# A minibinder against a blue copper domain protein

The surface this binder covers is made mostly of loops, where a tyrosine, histidines, prolines and a leucine lie among polar and charged neighbours. It belongs to a blue (type 1) copper domain-containing protein from Acetobacteraceae. The binder, a 90-residue minibinder, meets it with its first two helices and the loop between them.

Target sequence: MSLPPMRRRELFAGAALTLAVIPAARAATARIVIDDYAFQPMELRIAAGTAVTWENRDSSPHNVVSSATPRVFRSRTMGTGEGFSFTFAEPGTYRYFCSLHPHMQAVVMVT

Starting binder sequence: DPDEEFYEFLRKQLEMILENVDEDYLNSPKSVRAFFADQEKGLEKQFKRAGKEELFRIAVRDFREFIRDQAELFIAEFERRNRSARKKAA

Structure prediction before any mutation:
């Protein structure tokens, strides 16, 4: 007992109707502001894969230097309004400082 | 002695700064003086946040003298390098 064949038009029409537009997922981002000789927030908690952007809003120049040996990241010197970005791919605790003001210390905790 | 511990802490911080100084930033006697003047402001903010502003005020005169002396040494070395560079270019 054979079933009647489906029309080609009906088969392709069904397949076309199942296509949906799926919006692209946005990558996680976070911001650290440098102001008044401090990293704000001084302690940042993010998921692995998050891109972090530092922006210097202080009148003094600053940089961002990983405390690890060897360095995991190191920015150029940033004047007012300049920034630096780094994506934290791996879980861990990432201490860093400003090498122009070594008392300016902070941490990124990645889970 | 708390005063000695404080001065040793400041000396260690300035040594770290000098080891990590960005030569592109320190490109003139004016920028060297500005850099060292800025160090006092940064340290004062740090001590204020730690509740140690009065300790900083007690030592600030000696700190300023030390910073001034370091800045002049840096400027002298900068000018010595520039004289050498001009001789090679001539």
């Amino acid at each position: 007992m054979s079933l009647p064949p489906m029309r080609r038009r009906e088969l392709f029409a069904g397949a076309a109707l199942t296509l949906a537009v799926i919006p692209a997922a946005r990558a996680a981002t976070a911001r650290i502001v440098i102001d008044d000789y401090a990293f704000q927030p001084m302690e940042l908690r993010i998921a692995a894969g998050t891109a972090v952007t530092w922006e210097n809003r202080d009148s003094s120049p600053h940089n961002v230097v990983s405390s690890a040996t060897p360095r995991v990241f190191r920015s150029r010197t940033m004047g007012t309004g300049e920034g630096f970005s780094f994506t934290f791919a791996e879980p861990g605790t990432y201490r860093y400082f400003c090498s122009l003001h070594p008392h300016m210390q902070a941490v990124v905790m990645v889970t | 002695d708390p005063d000695e511990e404080f001065y040793e802490f400041l000396r260690k911080q300035l040594e770290m700064i000098l080891e990590n100084v960005d030569e592109d930033y320190l490109n003139s006697p004016k920028s060297v003086r500005a850099f060292f003047a800025d160090q006092e402001k940064g340290l004062e903010k740090q001590f204020k946040r730690a509740g140690k502003e009065e300790l900083f005020r007690i030592a600030v005169r000696d700190f300023r003298e030390f910073i001034r002396d370091q800045a002049e040494l840096f400027i002298a070395e900068f000018e010595r390098r520039n004289r050498s560079a001009r001789k090679k270019a001539a």

Every structure and every change in binding here is computed, not measured. Each round makes one or more mutations in the binder and compares the variant with the running best, initially the starting design.

## Side chains along helices 1 and 2

Round 1. Does Gln13Asn + Asp38Leu weaken binding?

Prediction: Yes, it does. In the starting binder, Gln13 on helix 1 hydrogen-bonds to target His103, and Asp38 on helix 2 to target Tyr37, Ser60 and His101. Asparagine has a shorter reach, and a leucine side chain cannot hydrogen-bond. Either could matter, but the variant cannot be placed reliably on the target, so its contacts are unknown.

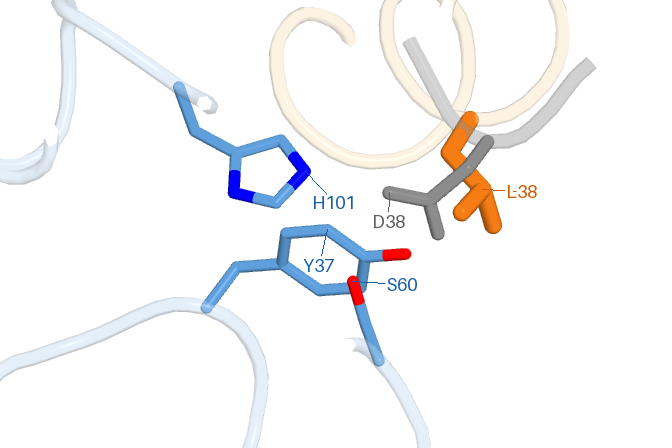
Asp38Leu is shown with the old side chain in gray, the new one in orange, and target Tyr37, Ser60 and His101 in blue. In every panel, a dashed line is a polar contact in that particular model; the text counts only contacts that most of the models share.

Round 2. Does the Lys41Arg + Leu43Tyr + Lys45Tyr variant retain less affinity than the running best?

Prediction: No, it retains about the same, and the starting design stays. On helix 2, Arg41 adds a hydrogen bond to target Tyr37, and Tyr43 rests against target His103 as leucine does. Binder Tyr45 still lies against target Asp36 and Tyr37, but the salt bridges from binder positions 45 and 49 to that aspartate disappear. Gains, including new helix 1 contacts, may offset the losses.

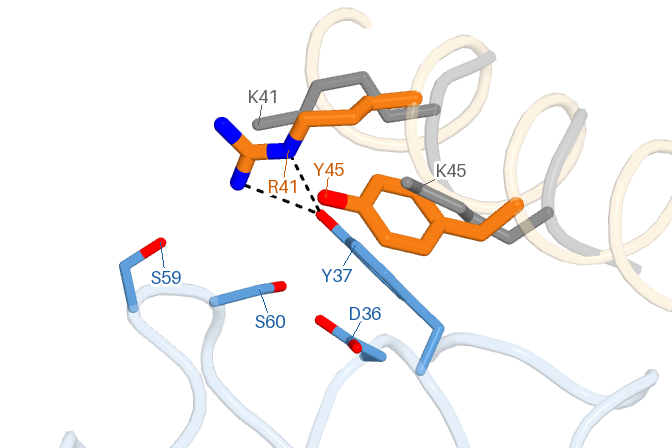
Lys45Tyr and Lys41Arg are shown with target Asp36, Tyr37, Ser59 and Ser60.

Round 3. Could you tell me whether Phe9Leu + Gln39Met + Lys45Leu loses or gains affinity?

Prediction: It loses a great deal. Binder Phe9 has no steady target contact at this stage, but Gln39 hydrogen-bonds to the backbone of target Leu100, and Lys45 pairs with target Asp36. Nonpolar replacements would give up both polar links. That is a plausible cause, though the variant's position is too uncertain to confirm it.

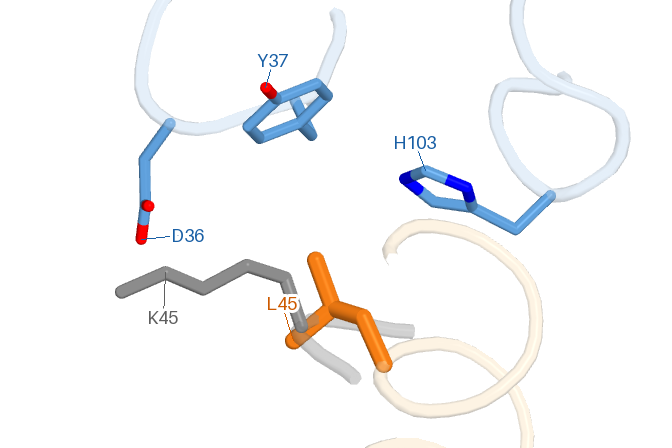
Lys45Leu is shown with target Asp36, Tyr37 and His103.

## The connecting loop and the far end of helix 2

Round 4. Does Asp22Ser weaken binding?

Prediction: Yes, it does. Asp22, in the binder's connecting loop, hydrogen-bonds to target Thr77. No dependable complex emerges with serine, which can also hydrogen-bond but is shorter and uncharged. Since this mutation stands alone, we can infer that aspartate's reach or charge is useful here.

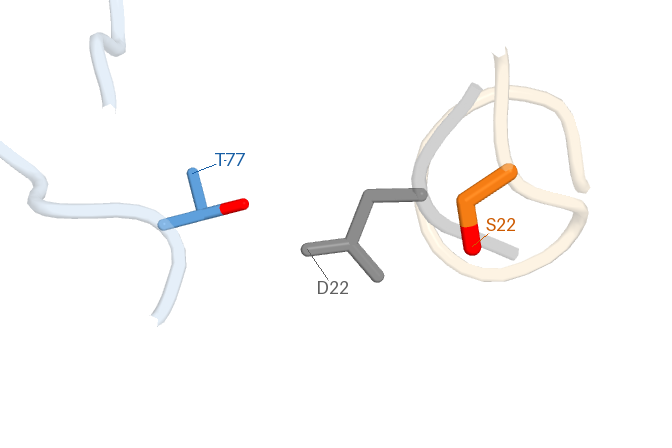
Asp22Ser is shown with target Thr77.

Round 5. Does the Gln13Asn + Asn20Asp + Arg49Tyr variant retain less affinity than the running best?

Prediction: Yes, it retains less. Binder Arg49 forms a salt bridge with target Asp36 and hydrogen-bonds to the backbone of target Asp36 and Tyr37, a combination tyrosine cannot supply. The helix 1 mutations may also disturb contacts with target His103 and Ser99. The new arrangement is uncertain, and the three effects cannot be separated.

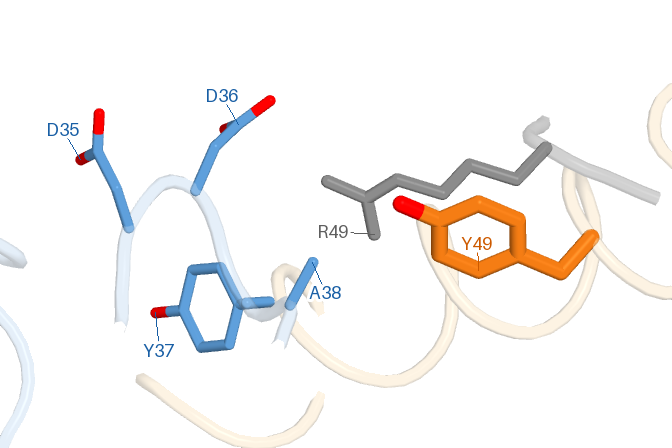
Arg49Tyr, with the variant laid onto the earlier design's pose, is shown near target Asp35, Asp36, Tyr37 and Ala38.

Round 6. Would you say Arg49Glu alone loses or gains affinity?

Prediction: It loses affinity. The mutation puts a negative charge where the binder's arginine meets target Asp36 and the neighbouring backbone. Lost hydrogen bonds and charge repulsion are likely reasons, although there is no trustworthy model of the new complex.

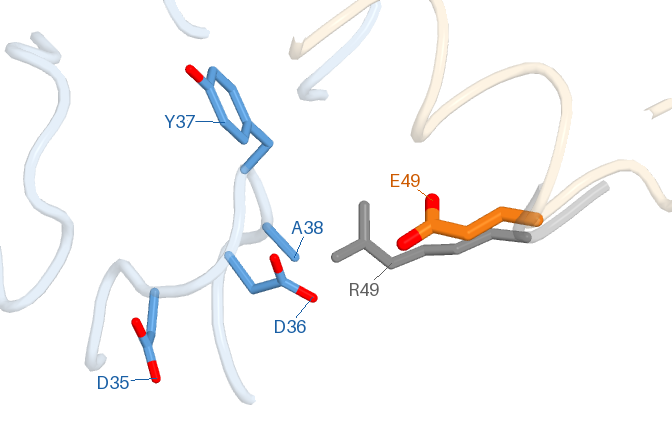
Arg49Glu, overlaid on the earlier design's pose, is shown near target Asp35, Asp36, Tyr37 and Ala38.

Round 7. Does Asp22Ser + Leu43Ile + Arg49Asp weaken binding?

Prediction: Yes, it does. This variant repeats the unfavourable loop serine and again offers an acid to target Asp36, which may be explanation enough. Its placement is unresolved, so we learn little about isoleucine at binder position 43, where leucine touches target His103.

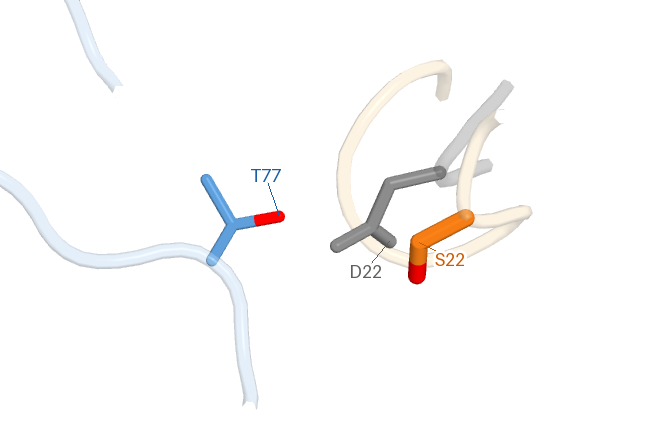
Asp22Ser is shown beside target Thr77.

## Around target Leu100 and His103

Round 8. Does the Gln39Val + Gly42Glu + Leu43Met variant hold less affinity than the running best?

Prediction: Yes, it holds less. Valine cannot reproduce binder Gln39's hydrogen bond to the backbone of target Leu100. Glutamate may crowd the spot where binder Gly42 grazes target Tyr37, and methionine changes the shape offered to target His103. All this is inference, because the variant settles into no clear position.

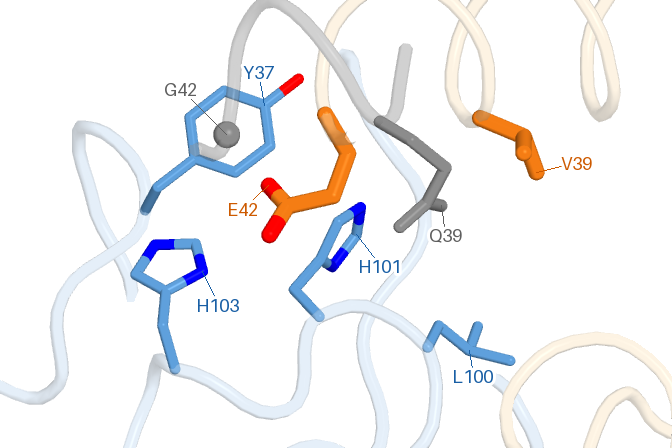
Gly42Glu and Gln39Val are shown with target Tyr37, Leu100, His101 and His103.

Round 9. Can you tell me whether Gln46His loses or gains affinity?

Prediction: It gains a great deal and becomes the running best. Both residues at this helix 2 position lie against target His103, but a flat ring may fit there better than a flexible amide. Helix 1 also engages more fully: binder Gln13 adds contact with target Pro102 and a hydrogen bond to the backbone of target His103, while binder Met16 reaches target Phe97. One mutation seems to improve the seating of both helices.

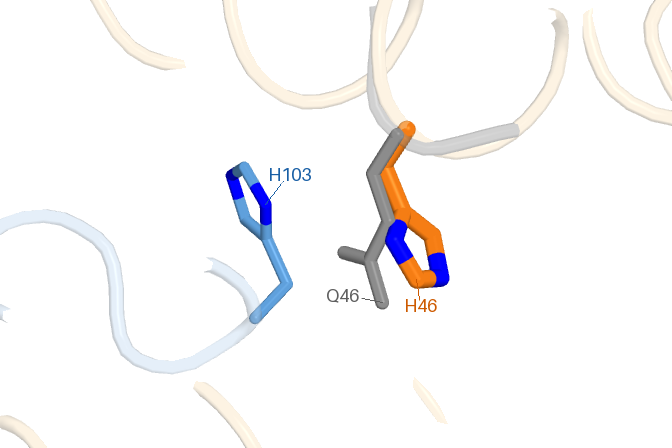
Gln46His is shown with target His103.

Round 10. Does Leu55Ile weaken binding?

Prediction: No, binding looks about the same, and the mutation is not kept. Neither side chain at this helix 3 position makes lasting contact with the target. A hydrogen bond appears between the backbone of binder Gly42 and target His103, without evident benefit.

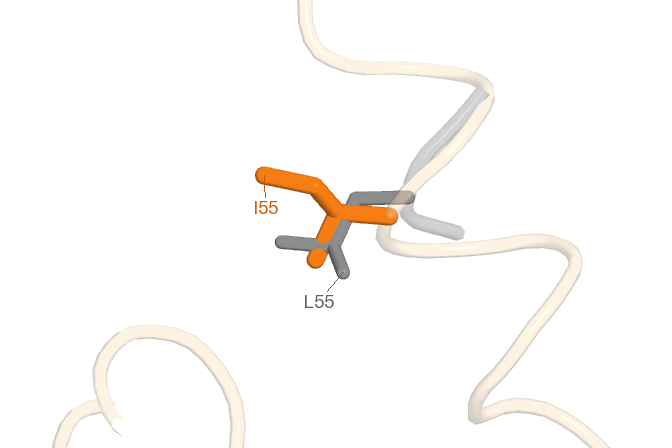
Leu55Ile is shown with no target residue close enough to draw.

Round 11. Does the Tyr25Ile + Leu26Val + Leu43Ile variant retain less affinity than the running best?

Prediction: Yes, it retains less. In the running best, loop residues Tyr25 and Leu26 both cover target Leu100, and neither smaller replacement does, although binder Ile25 still meets target Pro61 and Thr77. Binder Asn20 also loses its links to target Arg71, Arg74 and Phe97, while position 43 only brushes target His103 either way. Uncovering the hydrophobic leucine probably contributes to the loss.

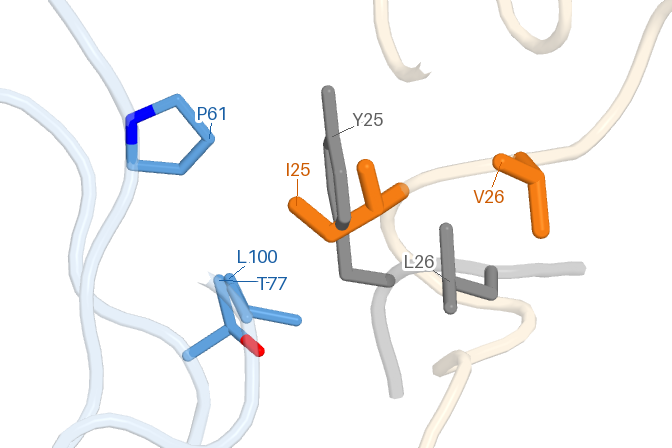
Tyr25Ile and Leu26Val are shown with target Pro61, Thr77 and Leu100.

Round 12. Would you expect Asp1Ser + Gly42Ser to lose or gain affinity?

Prediction: It gains, and both mutations join His46 in the running best. Binder Gly42 hardly reaches the target, whereas Ser42 nestles against target Tyr37 and His101 and hydrogen-bonds to target His103 through both side chain and backbone. A small polar group appears to fill a gap among the rings. Binder position 1 has no steady contact before or after, so Ser42 is the likelier contributor, though it is not tested alone.

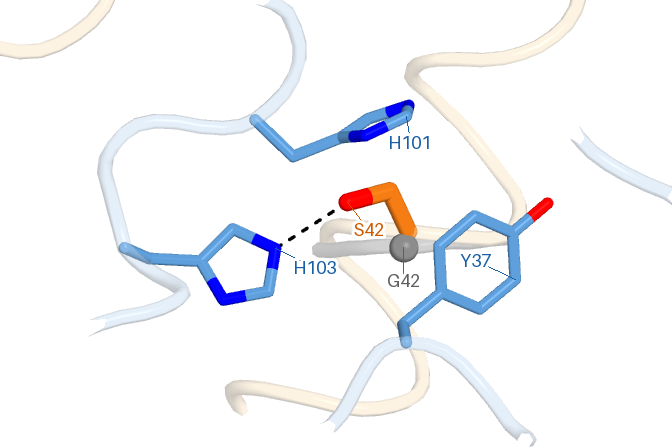
Gly42Ser is shown with target Tyr37, His101 and His103.

## The flanks of the interface

Round 13. Does Asn20Asp + Gln39Lys + Lys41Arg weaken binding?

Prediction: Yes, severely. Binder position 20 trades a hydrogen bond to target Arg71 and contact with Phe97 for a salt bridge to target Arg74 and contact with Ser99. Binder Lys39 keeps the bond to the backbone of target Leu100 and touches target His101, while binder Arg41 stays against target Tyr37. Meanwhile, binder Asp22 lets go of target Asn63 and Thr77, and binder Tyr25 leaves target Leu100. The new salt bridge may be poor compensation for a loosened loop.

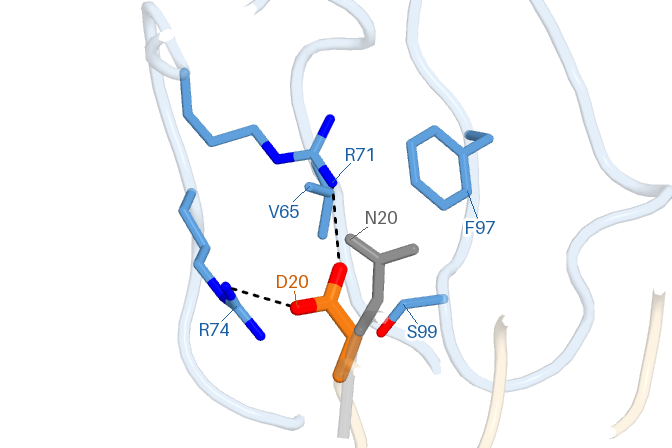
Asn20Asp is shown with target Val65, Arg71, Arg74, Phe97 and Ser99.

Round 14. Does the Asp22Asn + Phe35Ile + Arg49Asn variant retain less affinity than the running best?

Prediction: Yes, far less. Binder Asn22 keeps the hydrogen bond to target Thr77 but not to target Asn63, and binder Asn49 loses arginine's whole hold on target Asp36 and Tyr37. Binder Ile35 touches target Pro61 as well as Leu100, and binder Asp24 gains a bond to target Thr77. The lost polar links apparently outweigh these additions.

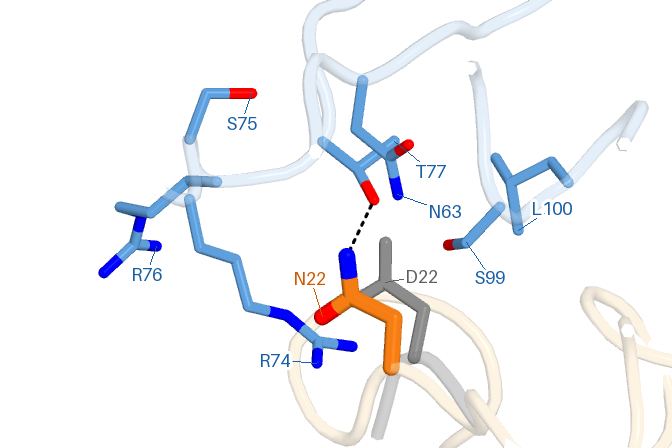
Asp22Asn is shown with nearby target residues, including Asn63, Arg74, Thr77 and Ser99.

Round 15. Could you tell me whether Val21Gly + Phe35Leu + Ala71Glu loses or gains affinity?

Prediction: It gains, and all three mutations are carried forward. Binder Leu35 keeps phenylalanine's contact with target Leu100, which binder Ile17 now reaches too. Binder Gly21, like valine, only skims the target, but neighbouring Asp22 exchanges its bond to target Asn63 for one to the backbone of target Thr77. Position 71, on helix 3, has no steady target contact. A more flexible loop or a better hydrophobic fit could explain the gain, and no single mutation can take the credit.

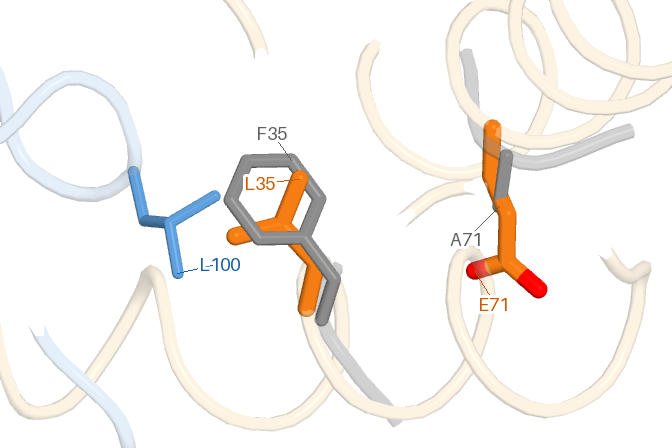
Phe35Leu and Ala71Glu are shown with target Leu100.

Round 16. Does Arg11Lys + Lys45Ala + Glu79Asp weaken binding?

Prediction: Yes, it does. Binder Ala45 still touches target Tyr37 but loses lysine's packing and salt bridge with target Asp36, and hydrogen bonds around the binder's loop rearrange. Binder positions 11 and 79 make no lasting target contact, so the shortened side chain at 45 is the main suspect.

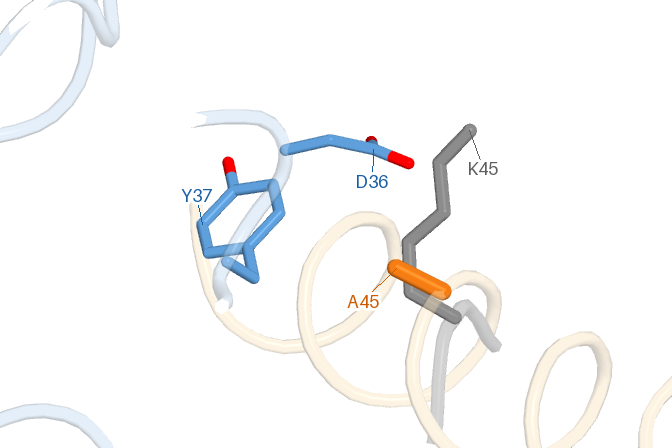
Lys45Ala is shown with target Asp36 and Tyr37.

## The whole interface

The best design overall comes from round 15 and carries Asp1Ser + Val21Gly + Phe35Leu + Gly42Ser + Gln46His + Ala71Glu. It is predicted to bind far better than the starting design, and its interface is modelled with confidence.

Final binder sequence: SPDEEFYEFLRKQLEMILENGDEDYLNSPKSVRALFADQEKSLEKHFKRAGKEELFRIAVRDFREFIRDQEELFIAEFERRNRSARKKAA

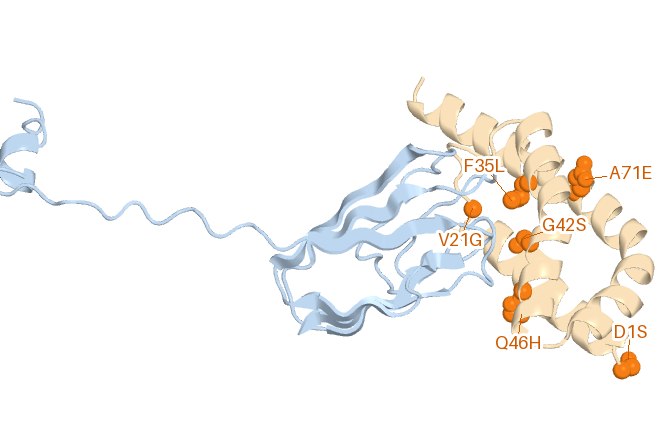
The final complex is shown with the target in pale blue, the binder in pale orange, and side chains that differ from the start as orange spheres.

What, then, does this target want? Around target Tyr37, His101 and His103, the predictions favor close-fitting polar side chains. Histidine at binder position 46 has the clearest support. A small serine at 42 and the hydrogen-bonding Gln13, Asp38 and Gln39 also appear to suit this area, though that evidence comes from combined mutations.

Over target Phe97, Leu100 and Pro102, the favored design lays hydrophobic cover from binder Met16, Ile17, Tyr25, Leu26 and Leu35. On one flank it keeps a neutral Asn20 and an acidic Asp22, the latter facing target Thr77. On the other, binder Lys45 and Arg49 offer long, positive side chains to target Asp36, although tyrosine at 45 is tolerated in one combination.

The predictions argue most directly against serine at binder position 22 and an acid at 49. Less directly, they discourage shrinking the loop's hydrophobic side chains at 25 and 26, adding charge at 20, 39 or 42, and replacing the hydrogen-bonding groups at 38 and 39 with nonpolar ones.